Shaping an antibody against a helical face of nucleoside 2-deoxyribosyltransferase

A glutamate lying beside a cluster of hydrophobic side chains marks one face of nucleoside 2-deoxyribosyltransferase from Bacillota. This largely helical surface is the target of the antibody Fv examined here. All structures and effects on binding are computed, and none is measured.

Target sequence: MKVYIASKYIAHKKINNEIYQALKNNGIDAFLPETINNNATDKENMLLVSEKCFSEIEICDIILAVCPFGKSVSCEIGYAIALKKKYFPNKKIIALNIDFKEEAMLYPYIDISVNGISELISVLKSIV

Starting antibody: VH: EVQLVQSGAEVKKPGSSVKVSCKASGGTFIIAYFSWVRQAPGQGLEWMGVIKVLFGTTNYAQKFQGRVTITADESTSTAYMELSSLRSEDTAVYYCARSDNTVLAIDSWGQGTLVTVSS VL: NFMLTQPHSVSESPGKTVTISCTRSSGNIEVTGVQWYQQRPGSAPTTVIYESNKRASGVPDRFSGSIDSSSNSASLTISGLKTEDEADYYCQSYNVGLKIVVFGGGTKLTVL

Backbone model:
């Protein structure tokens, strides 16, 4: 099982690290996009970051949307929806601490909503 | 662990074409990249091009643009490389190489296929 | 596009440490990183180092990789050198703008 952590880098730094450690401690492989080393101030570095993130979304089993989130995470979820519809119907989109319910492009595609890290781990273990 | 098994050695005449196959076992084929890398006798490694299987998109080294075609068949988990208008300098061992990442770091190599171009 | 420059050959005695350099001619080597491949005579290459400093599965911990940003170079270091390490070594990097792979010219390691 491989989890892509779709989250704001700065605003969620603490919870992102807690999620990553909880997944690791439970033997669940995870990708944390903020670990990509770059400045993202020129187009070449931005392309490297985005290509890496899209590639990791392609190979993951679970997209974990850490709420609240902005433009970049919304794009990552949109890509995951497309992949699920056309290529990988078993890919799951999980929302952690979901804070929206009337976003037509996002809400209907959330497979599972959880609150807090303990519930997240419990749900991920049940999917296996 | 991914294993790559290539088709056997070939002897070709100048002006003809060759198509080399690379069958993958293990791993997930649809998410992979397959590069083709050749090595002329006594020479170094020369990258020819790549296919991203999921989208069927290719990128070729400029030297081979117009002569090389890389394809993939998902139903057989097999990548192919076809090189046309063969010349004697195309005599080389041709390797397929698998990656699952965007910087094309190779995680598996095929055993190589010797293609000899002689009159 | 950029080039990757390696020394043509290096040699060292068993038990010693050898370092093989790989210098990128333009663009920041650290952005896409460097891979290292080992090729013994008559064999296909095998991956030794990926993502600049990570060992591939089954590769001994005496193999290590590093980046020196100031010289825009990568290094493969082999400590406790063994006769079985005698091979050709290739570095590889990626041009993200052109979406192409570049190999270095290769380095023949001789264990004397």
């Amino acid at each position: 099982m491989k989890v892509y952590i779709a989250s704001k880098y700065i605003a969620h730094k603490k919870i992102n690290n807690e999620i990553y450690q909880a997944l690791k401690n439970n033997g669940i492989d995870a990708f944390l996009p903020e670990t990509i080393n770059n400045n993202a101030t020129d187009k070449e570095n931005m392309l490297l970051v985005s290509e890496k993130c899209f590639s990791e979304i392609e190979i993951c089993d679970i997209i974990l949307a850490v709420c609240p989130f902005g433009k970049s995470v919304s794009c990552e979820i949109g890509y995951a929806i497309a992949l699920k519809k056309k290529y990988f119907p078993n890919k799951k989109i999980i929302a952690l601490n979901i804070d929206f319910k009337e976003e037509a492009m996002l809400y209907p595609y959330i497979d599972i909503s959880v609150n807090g890290i303990s519930e997240l781990i419990s749900v991920l273990k049940s999917i296996v | 662990e991914v294993q790559l098994v290539q088709s056997g050695a070939e002897v070709k005449k100048p002006g003809s074409s060759v198509k080399v196959s690379c069958k993958a076992s293990g791993g997930t084929f649809i998410i992979a990249y397959f590069s083709w890398v050749r090595q002329a006798p006594g020479q170094g490694l020369e990258w020819m091009g790549v296919i991203k299987v999921l989208f069927g998109t290719t990128n070729y080294a400029q030297k081979f643009q117009g002569r090389v075609t890389i394809t993939a068949d998902e139903s057989t988990s097999t990548a192919y490389m076809e090189l046309s208008s063969l010349r004697s300098e195309d005599t080389a061992v041709y390797y397929c190489a698998r990656s699952d990442n965007t910087v094309l770091a190779i995680d598996s190599w095929g055993q190589g296929t010797l293609v000899t171009v002689s009159s | 596009n950029f080039m990757l420059t390696q020394p043509h050959s290096v040699s060292e005695s068993p038990g010693k440490t050898v370092t093989i350099s790989c210098t990128r001619s333009s663009g920041n080597i650290e952005v896409t990183g460097v891979q290292w491949y080992q090729q013994r005579p008559g064999s296909a290459p095998t991956t030794v180092i990926y993502e600049s400093n990570k060992r591939a599965s089954g590769v001994p911990d005496r193999f290590s990789g590093s980046i020196d940003s100031s010289s825009n170079s990568a290094s493969l270091t082999i400590s406790g050198l063994k006769t079985e390490d005698e091979a050709d070594y290739y570095c590889q990097s990626y041009n993200v703008g052109l979406k192409i792979v570049v190999f270095g010219g290769g380095t023949k390691l001789t264990v004397l």

The prefixes H: and L: mark the antibody's heavy and light chains, each numbered sequentially, and target residues carry no prefix. In the starting model, the glutamate, Glu58, forms a salt bridge with H:Lys52. Nearby heavy-chain residues cover Ile59, Tyr87 and Phe88, while the light chain meets Glu44 and Leu48. Each mutant is made from, and compared with, the current lead, initially this starting design.

The first mutant changes L:glycine 97 to phenylalanine in CDR-L3, where the glycine only grazes Glu44. Predicted binding is stronger, and the mutant becomes the current lead. The ring rests against Lys43, Glu44 and Leu47, probably covering nonpolar surface that glycine leaves exposed. Glu44 also gains a contact with L:Val31 and a salt bridge with L:Arg24, and H:Phe55 meets Tyr87.

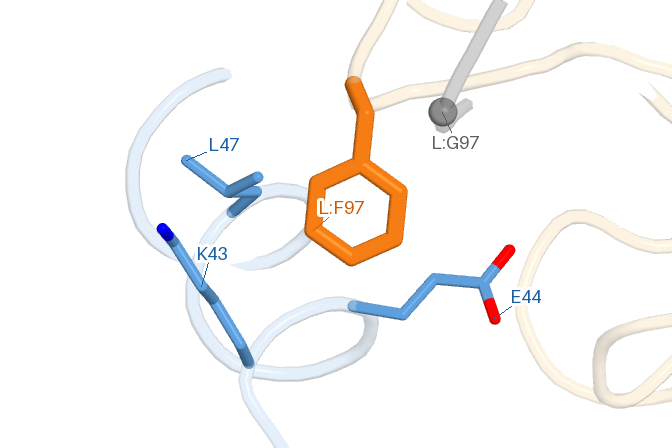
L:glycine 97 (gray) to phenylalanine (orange), with target residues Lys43, Glu44 and Leu47 in blue. Only one of the repeated predictions is pictured each time, with dashes for its possible hydrogen bonds; a bond that most other predictions lack is treated as absent in the text.

In CDR-H2, changing H:phenylalanine 55 to tyrosine adds a hydroxyl to a ring that lies against Leu83 and Tyr87. Predicted affinity is essentially unchanged, so phenylalanine stays. The tyrosine trades that packing for a hydrogen bond to Tyr79, and other contacts shift, including loss of the L:Arg24 salt bridge. The gains and losses may simply cancel.

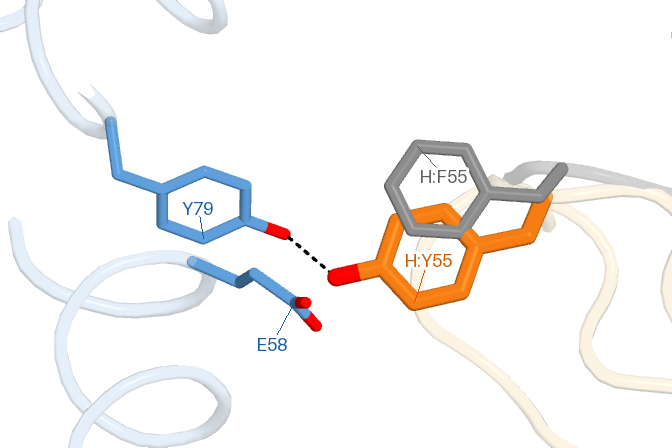
H:phenylalanine 55 to tyrosine near Glu58 and Tyr79, with the earlier antibody laid onto the new pose.

Changing L:phenylalanine 97 to aspartate puts an acid in place of the ring that covers Lys43, Glu44 and Leu47. The result is a predicted loss, and the change is dropped. No reliable bound arrangement emerges, but a short carboxylate would plausibly both give up packing and repel Glu44.

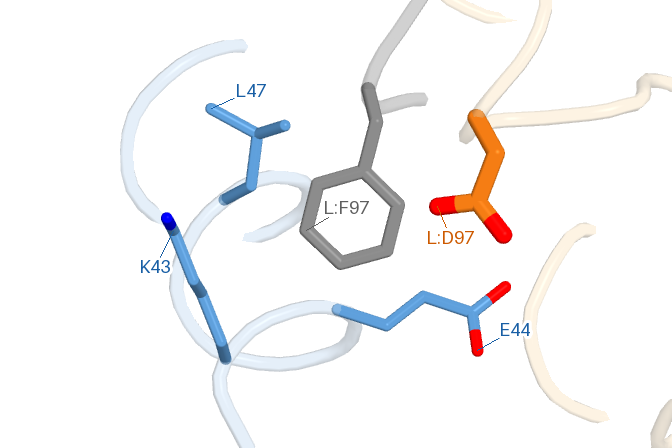
L:phenylalanine 97 to aspartate, with Lys43, Glu44 and Leu47.

A double mutant in CDR-H2 changes H:leucine 54 to aspartate and H:phenylalanine 55 to histidine. The leucine touches Glu58 and Phe88, and the phenylalanine Leu83 and Tyr87. Predicted binding is much weaker, and neither change is kept. The antibody cannot be placed with confidence. Polar groups probably suit this hydrophobic patch poorly, especially an acid near Glu58, although the two effects cannot be separated.

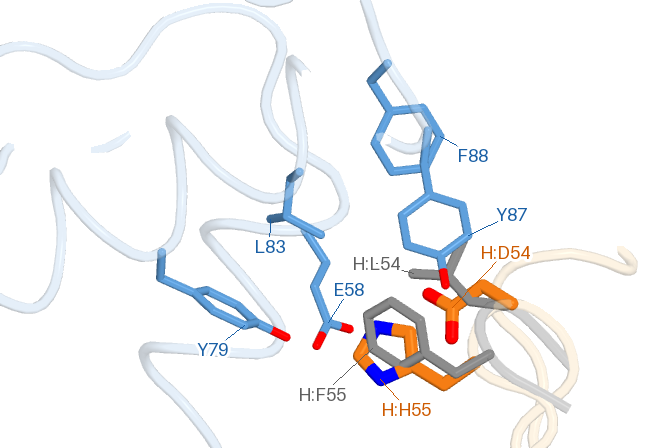
H:leucine 54 to aspartate and H:phenylalanine 55 to histidine, laid onto the earlier pose beside Glu58, Tyr79, Leu83, Tyr87 and Phe88.

The next mutant changes only H:leucine 54 to tyrosine, enlarging the side chain that meets Glu58 and Phe88. Predicted affinity decreases sharply, so leucine remains. The modelled complex is too uncertain to yield contacts, though a long, rigid phenol may not fit the space that leucine occupies.

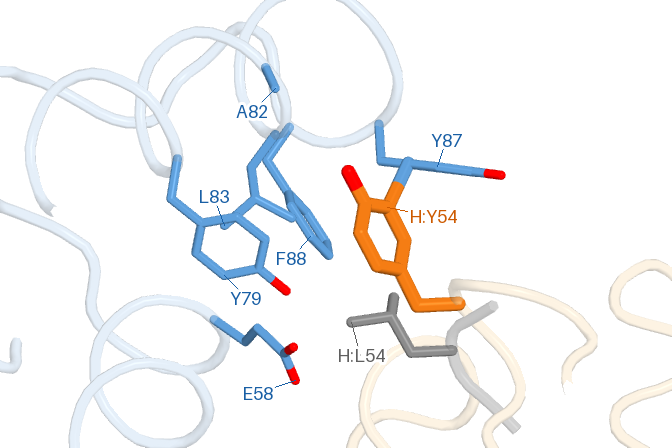
H:leucine 54 to tyrosine, with Glu58, Tyr79, Ala82, Leu83, Tyr87 and Phe88.

Another mutant pairs H:threonine 102 to valine in CDR-H3 with L:valine 96 to isoleucine in CDR-L3. The threonine touches Glu51, and L:Val96 touches Glu44 and Leu47. The modelled interface improves, and both changes enter the current lead. The earlier contacts persist, while H:Val102 adds Lys52 and L:Ile96 adds Leu48. A little more hydrocarbon along the helix is the likely benefit, but neither change can be credited alone.

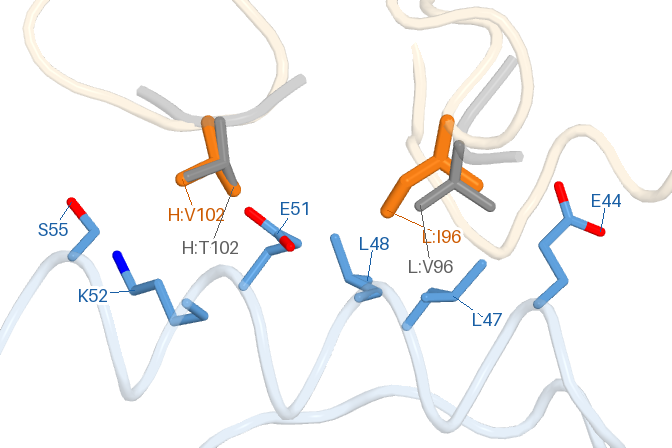
H:threonine 102 to valine and L:valine 96 to isoleucine, with Glu44, Leu47, Leu48, Glu51, Lys52 and Ser55.

H:leucine 54 to phenylalanine is then combined with L:glutamate 30 to tyrosine in CDR-L1. The leucine now contacts Glu58, Tyr87 and Phe88, whereas the glutamate scarcely reaches Asn39. This pair is predicted to diminish binding and is set aside. H:Phe54 keeps Glu58 and Phe88 but loses Tyr87, and L:Tyr30 merely brushes Asn45. A poor aromatic fit at H:54 would agree with the earlier tyrosine result, though the light-chain change may contribute.

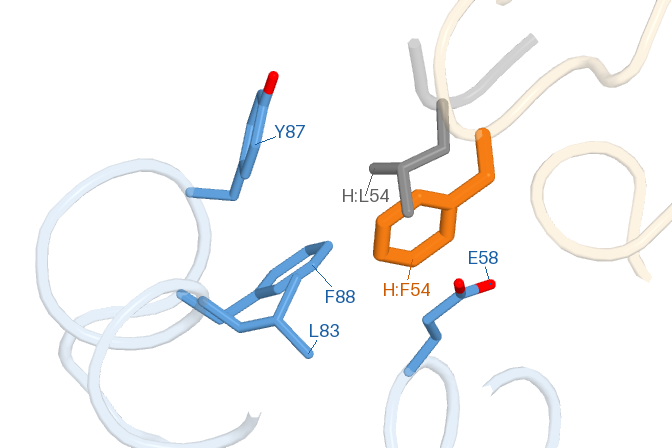
H:leucine 54 to phenylalanine, with Glu58, Leu83, Tyr87 and Phe88.

Changing H:valine 102 to histidine introduces an imidazole where valine lies against Glu51 and Lys52. The modelled interface deteriorates, and valine is retained. Histidine keeps both neighbours and reaches Leu48 as well, but L:Ile96 loses Glu44. The larger, more polar ring may disturb the adjoining packing, so an added contact need not be an advantage.

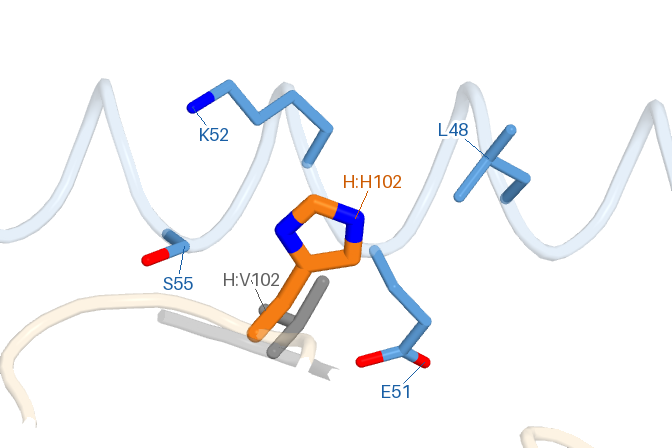
H:valine 102 to histidine, with Leu48, Glu51, Lys52 and Ser55.

Two changes in CDR-H2, H:lysine 52 to asparagine and H:leucine 54 to valine, alter the salt-bridge partner of Glu58 and the side chain touching Glu58, Tyr87 and Phe88. A large predicted loss follows, and the current lead stands. There is no dependable model of the complex. Neutral asparagine cannot form the salt bridge and valine has less reach than leucine, so either or both could be responsible.

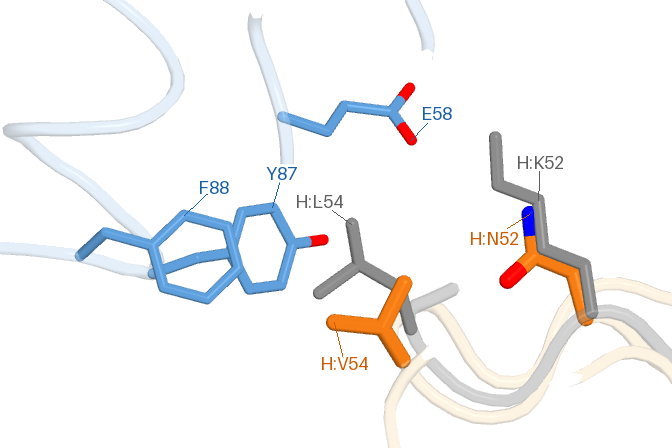
H:lysine 52 to asparagine and H:leucine 54 to valine, with Glu58, Tyr87 and Phe88.

Changing L:phenylalanine 97 to arginine brings a positive charge to the position facing Lys43, Glu44 and Leu47. Predicted binding is about the same, and phenylalanine is kept. Arginine lies along Glu44 and forms a salt bridge with it, which seems to offset the lost contacts with Lys43 and Leu47. Aspartate could offer no such compensation.

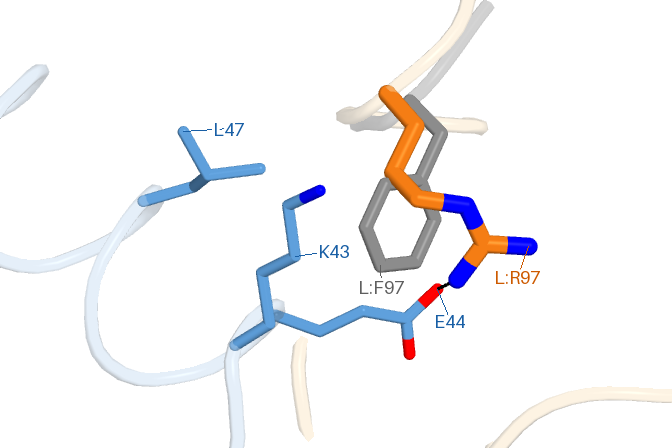
L:phenylalanine 97 to arginine, with Lys43, Glu44 and Leu47.

A light-chain mutant combines L:valine 31 to leucine in CDR-L1 with L:isoleucine 96 to arginine. Both original residues touch Glu44 and Leu48, with the valine also meeting Asn45 and the isoleucine Leu47. Predicted affinity decreases greatly, and the pair is discarded. The binding geometry is left unresolved. Compact branched residues may fit here in a way that a longer or charged one cannot, even with an acid nearby.

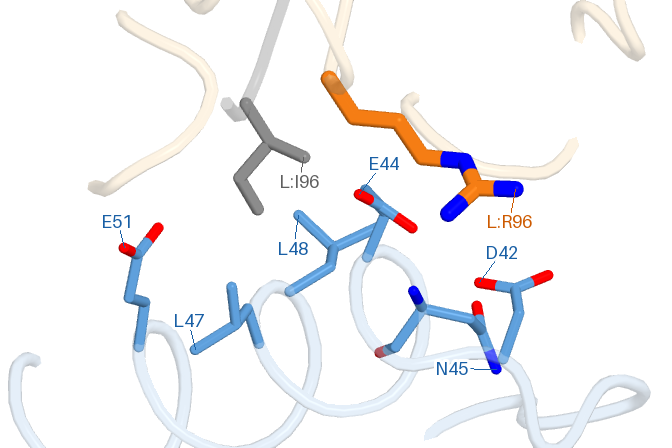
L:isoleucine 96 to arginine, with Asp42, Glu44, Asn45, Leu47, Leu48 and Glu51.

In CDR-H1, the change of H:threonine 28 to arginine replaces a residue that has no consistent contact with the target. It is predicted to boost binding and is carried forward. The arginine donates a hydrogen bond to the backbone of Ile59, its length presumably spanning a gap that threonine cannot.

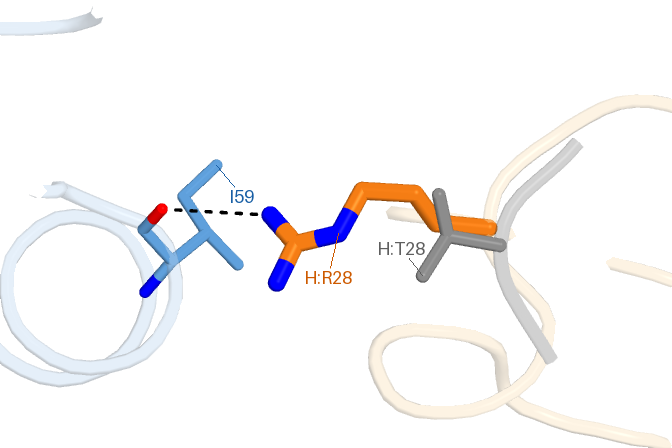
H:threonine 28 to arginine, with Ile59.

H:isoleucine 31 to leucine in CDR-H1 comes together with H:aspartate 107 to serine in CDR-H3. The isoleucine rests on Ile59, while the aspartate makes no lasting target contact. Predicted affinity increases, and both changes join the current lead. H:Leu31 touches Glu58 as well as Ile59, H:Ser107 has no regular target partner, and H:Phe55 gives up a contact with Glu58. Leucine's branching may fit the helix better, although removing a negative charge could also help against this glutamate-rich face.

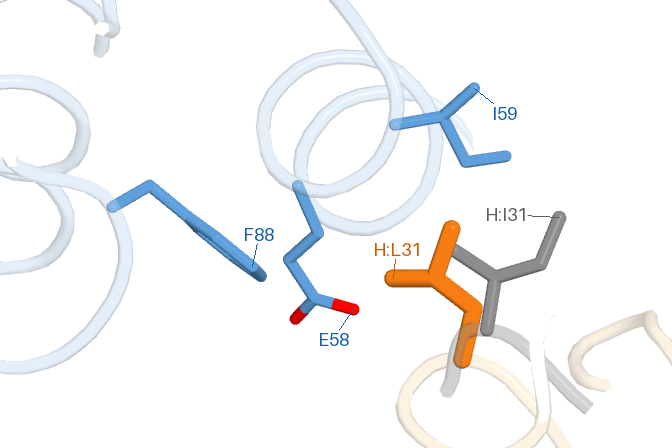
H:isoleucine 31 to leucine, with Glu58, Ile59 and Phe88.

A further mutant changes H:phenylalanine 55 to alanine and L:valine 31 to phenylalanine. The original ring covers Leu83 and Tyr87, and the valine meets Glu44, Asn45 and Leu48. Predicted binding is weaker, so neither is adopted. H:Ala55 hardly reaches Tyr87, while L:Phe31 keeps Glu44 and Asn45 but exchanges Leu48 for Asp42. Lost hydrophobic packing at either end of the site could explain the result.

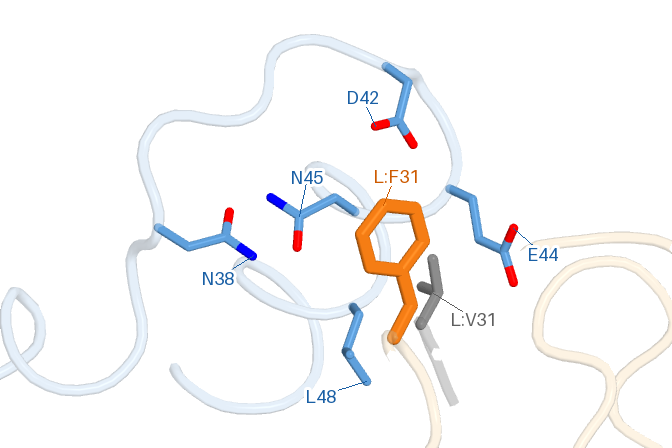
L:valine 31 to phenylalanine, with Asn38, Asp42, Glu44, Asn45 and Leu48.

H:leucine 31 to asparagine is paired with L:valine 31 to methionine. The leucine lies on Glu58 and Ile59, and the valine on Glu44, Asn45 and Leu48. The modelled interface deteriorates markedly, and both changes are rejected. H:Asn31 retains only Ile59, both L:Met31 and L:Ile96 lose Leu48, and L:Phe97 loses Lys43. A new salt bridge from H:Arg28 to Asp61 and a contact between H:Phe55 and Glu58 apparently cannot make up for the looser packing, whichever change causes it.

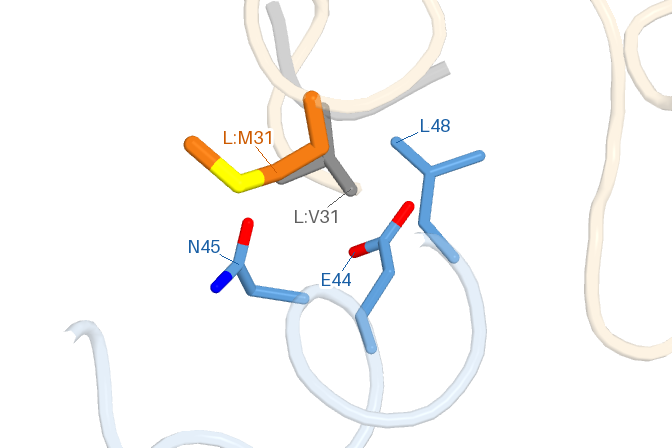
L:valine 31 to methionine, with Glu44, Asn45 and Leu48.

The best design overall therefore carries H:Arg28, H:Leu31, H:Val102, H:Ser107, L:Ile96 and L:Phe97. Its predicted binding is far stronger than that of the starting antibody, and its interface is modelled with confidence.

Final antibody: VH: EVQLVQSGAEVKKPGSSVKVSCKASGGRFILAYFSWVRQAPGQGLEWMGVIKVLFGTTNYAQKFQGRVTITADESTSTAYMELSSLRSEDTAVYYCARSDNVVLAISSWGQGTLVTVSS VL: NFMLTQPHSVSESPGKTVTISCTRSSGNIEVTGVQWYQQRPGSAPTTVIYESNKRASGVPDRFSGSIDSSSNSASLTISGLKTEDEADYYCQSYNIFLKIVVFGGGTKLTVL

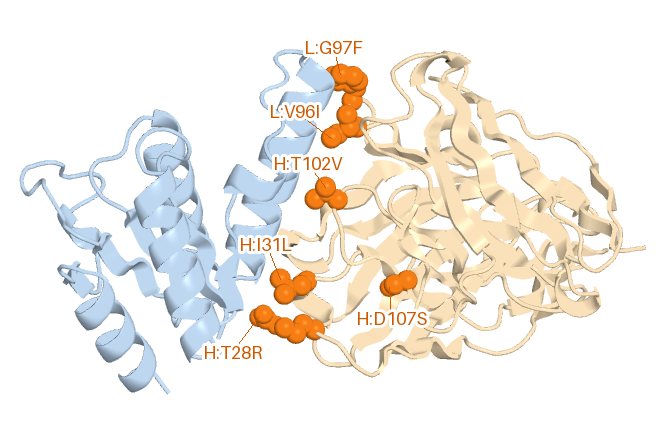
The whole final complex, with the target pale blue, the antibody pale orange and the side chains that differ from the start as orange spheres.

Against this target, the predictions favor closely fitted hydrophobic side chains supported by positive partners for the glutamates. Around Glu58, this means the H:Lys52 salt bridge, leucines at H:31 and H:54 covering Ile59, Tyr87 and Phe88, and phenylalanine or tyrosine at H:55. Arginine at H:28 extends the interface to the Ile59 backbone. Along the stretch from Glu44 to Lys52, the preference is for the compact branched residues L:Val31, L:Ile96 and H:Val102. L:Arg24 pairs with Glu44, and L:97 accepts either a phenylalanine that packs or an arginine that forms a salt bridge.

The predictions argue directly against aspartate at L:97, tyrosine at H:54 and histidine at H:102. With less certainty, because the changes come in pairs, they also disfavor the other replacements tried at H:54, removal of H:Lys52, alanine or histidine at H:55, a polar residue at H:31, and larger side chains at L:31 or L:96 that risk uncovering Leu48.